A binder for the stress-response A/B barrel domain-containing protein from Morchella faced a mixed chemical problem. The site was a largely helical surface on which valine, proline, leucine and methionine lay among charged and amide side chains. Covering the nonpolar groups meant also accommodating polar neighbors that would otherwise bond with water. All structures and binding outcomes described here were computed, and none was measured.

Target sequence: MTITHIVMLKYPEGTSEATIKQTLDDAIALKSTCLHPKTGKPYMLSVKAGRDNSPEGIQNGFTHLFVMEFENAEDRDYYVAKDPVHQVYVKMLGALPIGAVMVMDFEGGCY

Starting 82-residue minibinder: VKKDELEKIVKRYSKSLEKLVNALASKGNYRQAIKYIVLFFMSFIEEVEEEEEDEEEKREVIREFEEFMRKLKRKIRRRKRQ

The two are predicted to dock like this:
């Protein structure tokens, strides 16, 4: 069963469009640059990123998000804990004045 | 055995960094590519320090990765000027 990994970001008012675009483009690039430790090949199944456009108005100030899929929990665990590309991406985000980050993961059909 | 583990770390970091830098440079993101090279070096040092206690072994693999980084930086600079 695939694992869905969701990262929501709260960019403060006045954050430049170029900065936002760069961080989302970098997240999208993770699909091709995060390599499996055994095979040396990409292991992330998909990544999507974008600006919130929900009309319901209950985003609680979150402005952008990216969504990733992994084949299994082992690949997701490697990504989060060990993958050097992910680790430096997290350091890069930590240097930005992002107001909040929320992370949630799920396996489809697990309630 | 320890030496084999350090070489695996060098190979993994080098392969990942080269792929990331090439992807960024192909889009003209040269400043971001340089930024990631620096961050990768810091992360590489942290993992090497955790894995090995022998100072000479650590210095050898660190020098190897530093030379790789210098080659990547020169490649980016040439591409930026084109």
């Amino acid at each position: 069963m695939t694992i869905t990994h969701i990262v929501m970001l709260k960019y403060p008012e006045g954050t430049s469009e170029a900065t936002i675009k760069q961080t989302l483009d970098d997240a999208i690039a993770l699909k091709s640059t995060c390599l499996h430790p055994k095979t040396g090949k990409p292991y992330m199944l998909s990544v999507k990123a974008g600006r919130d456009n929900s009309p319901e108005g209950i985003q609680n100030g979150f402005t952008h998000l990216f969504v990733m899929e992994f084949e299994n929990a082992e690949d997701r665990d490697y990504y989060v804990a060990k993958d050097p590309v992910h680790q430096v991406y997290v350091k890069m985000l930590g240097a930005l004045p992002i107001g909040a980050v929320m992370v949630m993961d799920f396996e489809g059909g697990c309630y | 055995v320890k030496k084999d583990e350090l070489e695996k770390i060098v190979k993994r970091y080098s392969k990942s960094l080269e792929k990331l830098v090439n992807a960024l440079a192909s889009k003209g993101n040269y400043r971001q590519a340089i930024k990631y090279i620096v961050l990768f070096f810091m992360s590489f040092i942290e993992e090497v320090e955790e894995e090995e206690e022998d100072e000479e072994e650590k210095r050898e693999v660190i020098r190897e990765f530093e030379e790789f980084m210098r080659k990547l930086k020169r490649k980016i600079r040439r591409r930026k000027r084109q």

The binder presented two helices. On helix 1, Y13 lay against target P84, while K15, K19 and L20 covered the region from target S32 to G40. On helix 2, Q32 and Y36 hydrogen-bonded to target D26, L39 and F40 met the nonpolar patch around target V88, and E46 formed a salt bridge with target K91. This design was the first lead, and every mutation was made in the binder.

Introduced into this binder, K15→N/K35→Y was predicted to be a neutral change. On helix 1, K15 had rested on target L35 and G40 and bonded to the G40 backbone, whereas the shorter asparagine only grazed L35. On helix 2, Y35 remained peripheral, brushing target M92 and A95. The pair was not kept.

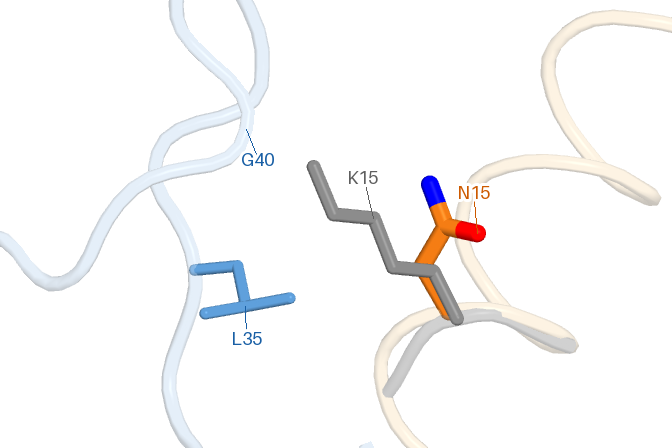
K15→N beside target L35 and G40, with the old side chain in gray, the new in orange and target residues in blue. The close-ups each come from a single predicted structure, whose polar contacts are dashed; the text follows the consensus of the predictions, so the two can differ.

The variant with V48→I was a comparable hit to the current lead in the model. Neither side chain at this helix 2 position made lasting contact with the target, and valine stayed.

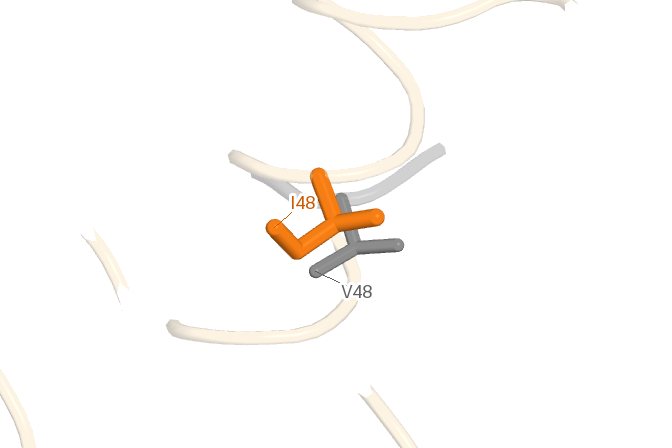
V48→I, with no target residue near enough to be drawn.

L20→T, on helix 1, had a neutral influence on predicted binding. Threonine still lay against target T33, although binder Y36 lost its hydrogen bond to target D26. The smaller, more polar residue seemed tolerated but was not adopted.

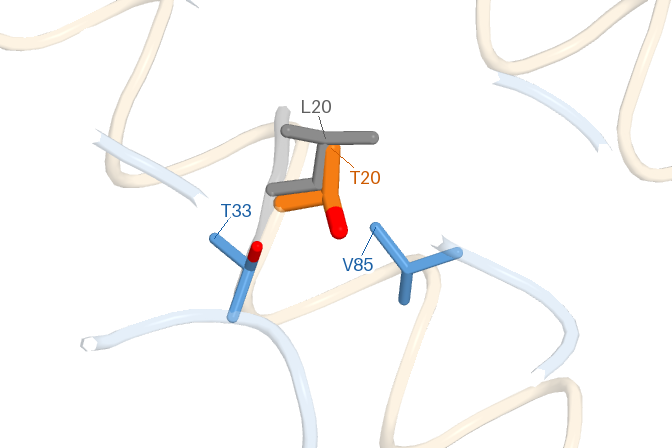
L20→T with target T33 and V85.

In the presence of Y36→M, modelled binding appeared about the same. Tyrosine had bonded to target D26 and packed against D26 and V88, while methionine merely brushed M92. Binder Q32 also lost its contacts, but binder R12 gained some at target Y78 and K82, perhaps in compensation. The current lead stood.

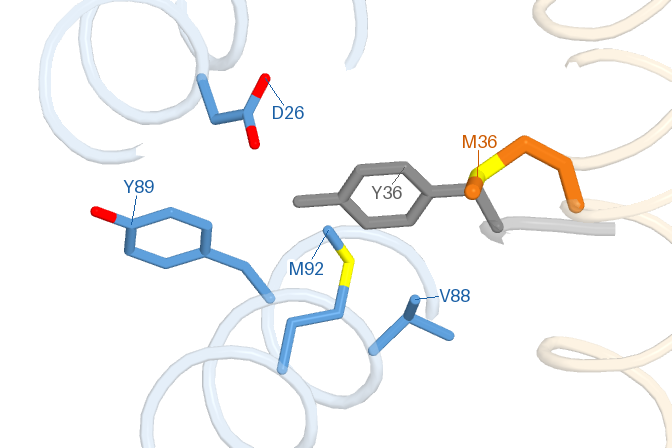
Y36→M with target D26, V88, Y89 and M92.

The sequence containing S16→V/Y36→N was predicted to bind far more loosely. S16, on helix 1, had lightly touched target T33, L35, P84 and V85. Branched valine may have crowded that space, or asparagine may have been too short to replace the ring at 36. The variant could not be placed reliably on the target, so neither explanation could be checked.

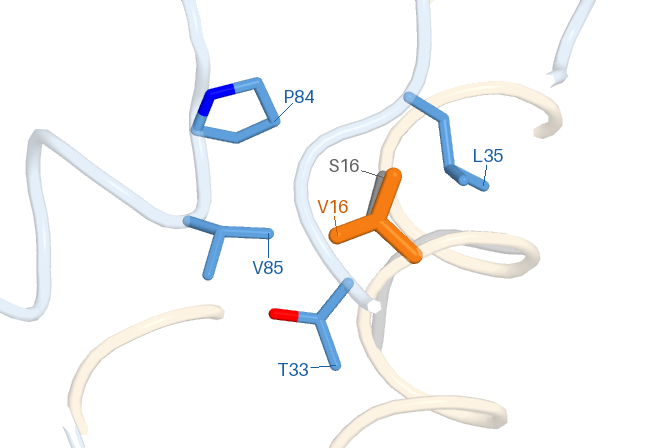
S16→V, laid onto the earlier design's pose, with target T33, L35, P84 and V85.

Introduced into helix 2, S43→N was an improvement for predicted binding. Serine had scarcely reached target Q87, V88 and K91. Asparagine hydrogen-bonded to Q87 and K91 and rested on V88, suggesting that its longer amide side chain suited this polar rim. The variant became the current lead.

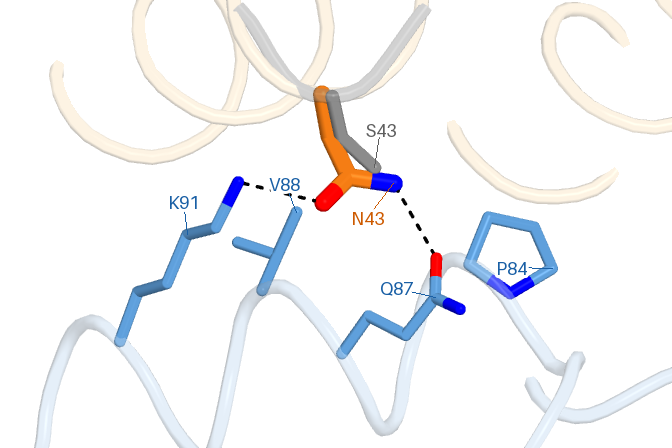
S43→N with target P84, Q87, V88 and K91.

The binder with Q32→Y was a weaker computed hit than the current lead. Tyrosine preserved glutamine's contact with target Q22 and its bond to D26, and added packing against D26 and M92. Farther along helix 2, however, N43 left target V88 and E46 lost its salt bridge. The bulky ring may have shifted the helix.

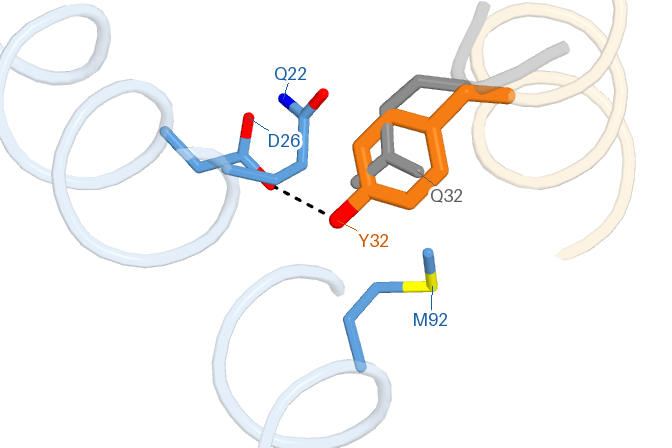
Q32→Y with target Q22, D26 and M92.

L39→I/F40→Y, within the binding region, strongly disfavored binding in the model, and no dependable pose emerged. L39 had covered target V88 and M92, and F40 had covered P84, V85 and V88. Either altered branching or a hydroxyl forced against nonpolar surface could have been responsible.

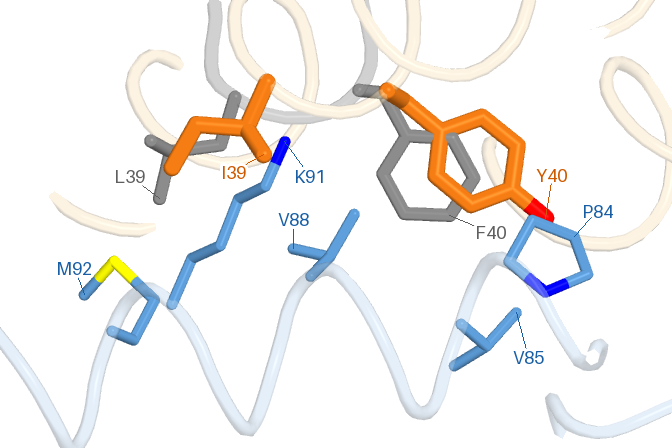
L39→I/F40→Y with target P84, V85, V88, K91 and M92.

In the presence of Q32→L, predicted binding appeared greatly diminished. Leucine still met target Q22 but could not donate a hydrogen bond to D26, and binder Y36 stopped packing against that aspartate. A nonpolar group was probably a poor neighbor for the carboxylate.

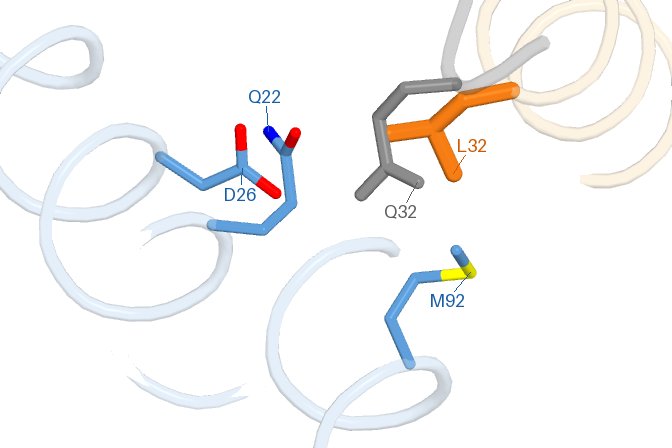
Q32→L with target Q22, D26 and M92.

The sequence containing Y13→F was expected to bind more loosely. Both rings lay on target P84, but with phenylalanine binder N43 lost its bond to target Q87. The hydroxyl may have helped organize this polar edge indirectly.

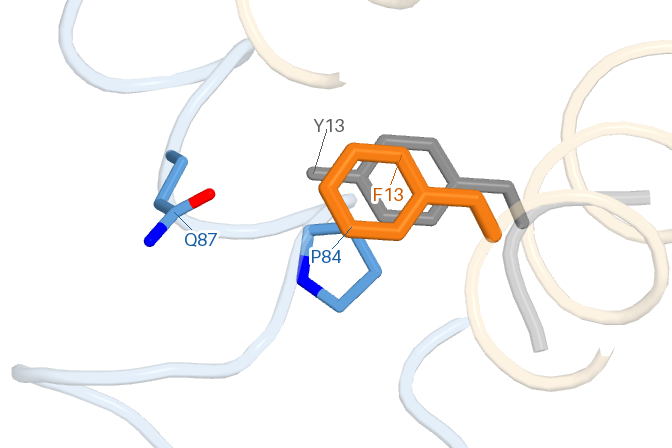
Y13→F with target P84 and Q87.

Introduced together, L20→Y/N29→Q was a large setback for predicted binding. Y20 kept the contact with target T33 and reached V85, but binder Y36 no longer packed against target D26. In the binder's loop, Q29 lost the bond that asparagine had made to target Q22. Crowding by the new ring was plausible, though the two mutations were not separated.

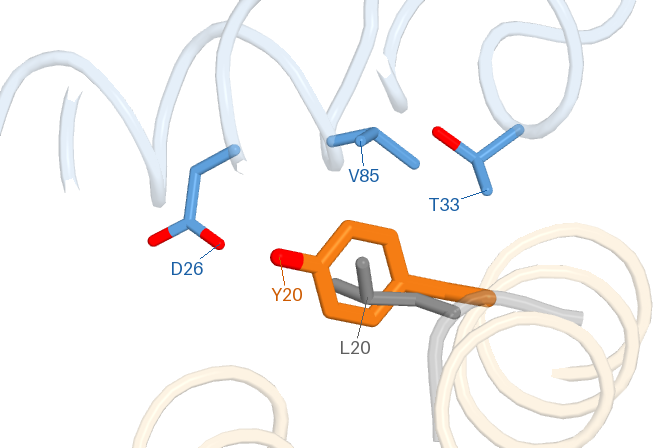
L20→Y with target D26, T33 and V85.

The variant with N29→Q/F40→M was a stronger modelled hit and became the current lead. This time Q29 bonded to target Q22, and M40 covered P84, V85 and V88 as phenylalanine had. Flexible methionine may have fitted the patch more closely, but the unchanged contacts neither explained the gain nor assigned it to one mutation.

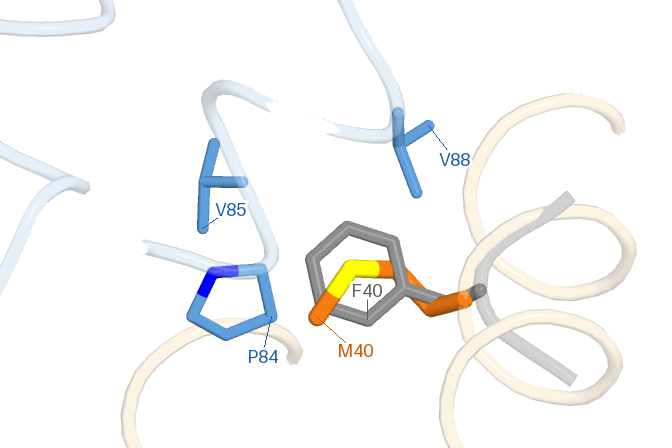
F40→M with target P84, V85 and V88.

Q32→M strongly disfavored predicted binding. Like leucine, methionine kept the contact with target Q22 and gave up the bond to D26, while binder K15 also lost its hold on target L35 and G40. Of the residues tried at 32, glutamine alone combined modest size with a hydrogen-bond donor, which may explain why it fared best.

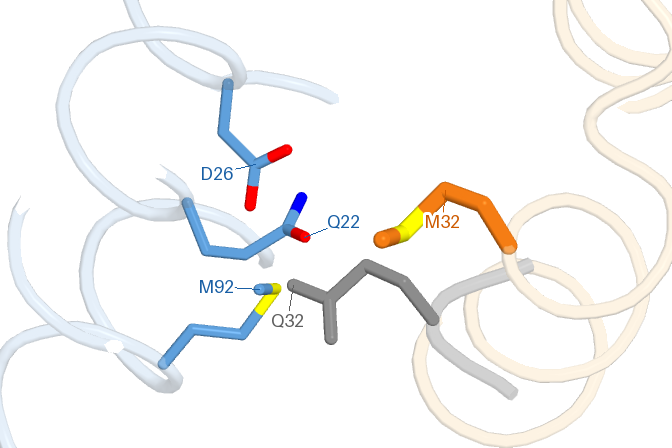
Q32→M with target Q22, D26 and M92.

In the presence of K15→S/N43→F, computed binding appeared sharply diminished. Serine only skimmed target L35. Phenylalanine lay against target Q87, V88 and K91 but could not reproduce asparagine's hydrogen bonds. Binder L39 gained contact with K91, while the salt bridge from E46 disappeared. Since a variant with a shortened residue 15 had been tolerated earlier, F43 was the likelier cause, though it was not tested alone.

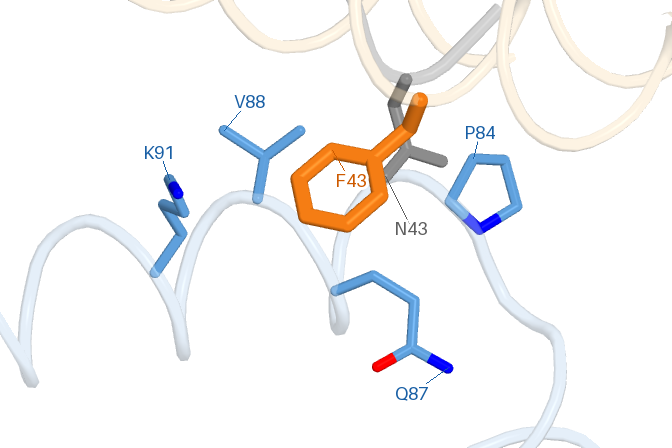
N43→F with target P84, Q87, V88 and K91.

The sequence containing R12→I was predicted to bind more tightly. Arginine, on helix 1, had only brushed target Y78 and P84, whereas isoleucine settled against L35. Exchanging a loosely engaged charge for a nonpolar contact probably accounted for the gain, and this variant became the current lead.

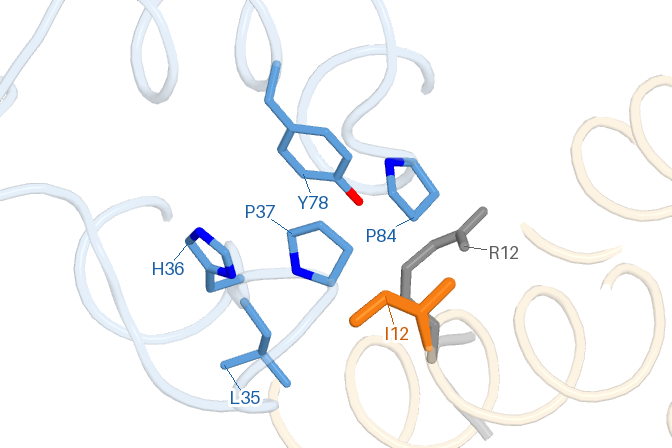
R12→I with target L35, H36, P37, Y78 and P84.

Introduced into helix 1, A23→W was a neutral change for modelled binding. Alanine had hardly reached target T33, and tryptophan spread over A29 and S32. There was evidently room for a ring, but added contact alone brought no clear benefit, and the mutation was dropped.

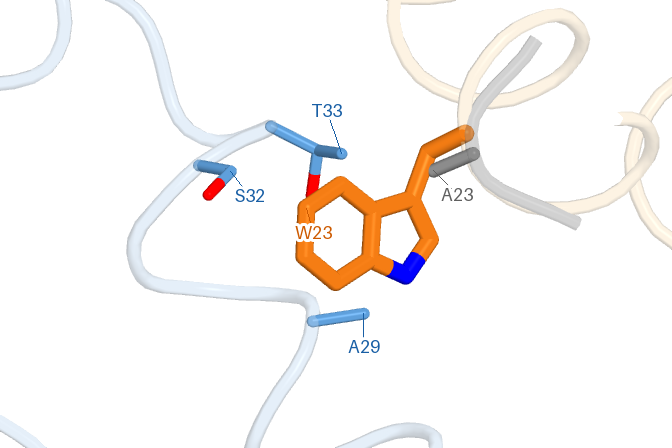
A23→W with target A29, S32 and T33.

The binder with A23→Y/L24→Y was a stronger predicted hit than the current lead. Y23 lay against target A29 and T33, and Y24 hydrogen-bonded to D26, which leucine had only grazed. Binder Y36 released D26, and Q29 lost its bond to target Q22. Helix 1 thus appeared to take over some of the polar bonding, although neither tyrosine could be credited alone. Both were kept.

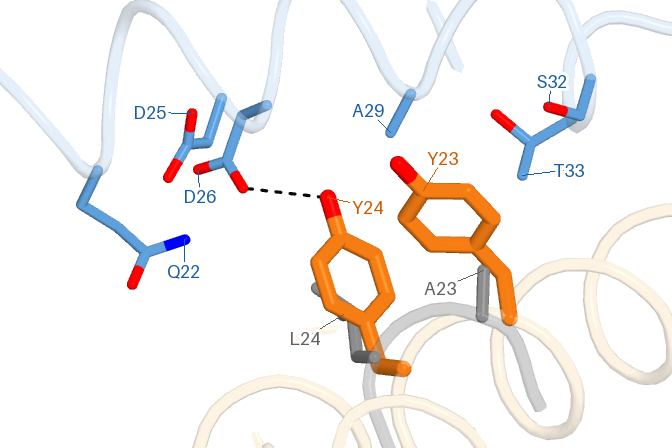
A23→Y/L24→Y with target Q22, D25, D26, A29, S32 and T33.

This variant was the best overall. It carried R12→I/A23→Y/L24→Y/N29→Q/F40→M/S43→N, had a confidently modelled interface and was predicted to bind far better than the starting design.

Final sequence: VKKDELEKIVKIYSKSLEKLVNYYASKGQYRQAIKYIVLMFMNFIEEVEEEEEDEEEKREVIREFEEFMRKLKRKIRRRKRQ

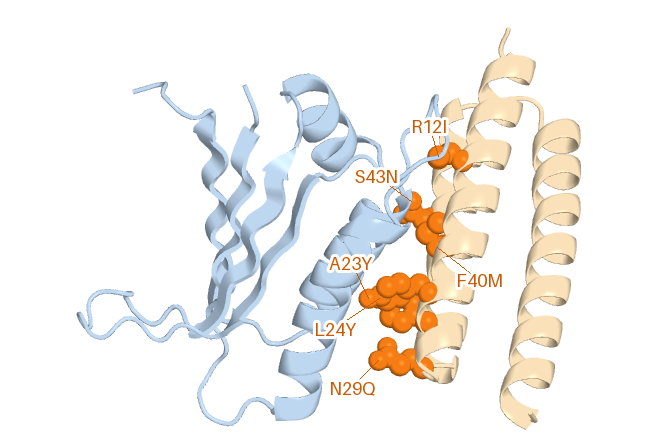
The final complex, with the target in pale blue, the binder in pale orange and side chains differing from the start as orange spheres.

For this target, the predictions favored a nonpolar center bordered by well-placed polar groups. Binder Y36, L39 and M40 covered the patch formed by target P84, V85, V88 and M92, with K35 also against M92 and Y13 preferred over phenylalanine at P84. Along helix 1, I12, K19, L20 and Y23 laid hydrocarbon surface over target A29, T33 and L35. At one edge, target D26 was best served by hydrogen-bond donors, binder Q32 and Y24. At the other, N43 supplied a compact amide for target Q87 and K91, and E46 a counter-charge for K91.

The predictions argued against nonpolar or bulky residues at binder position 32 and against removing the hydroxyl of Y13. Less certainly, because these mutations came in pairs, they discouraged rings at 20 or 43 and the combinations S16→V/Y36→N and L39→I/F40→Y. Extra contact tended not to help when it came at the cost of neighboring polar interactions.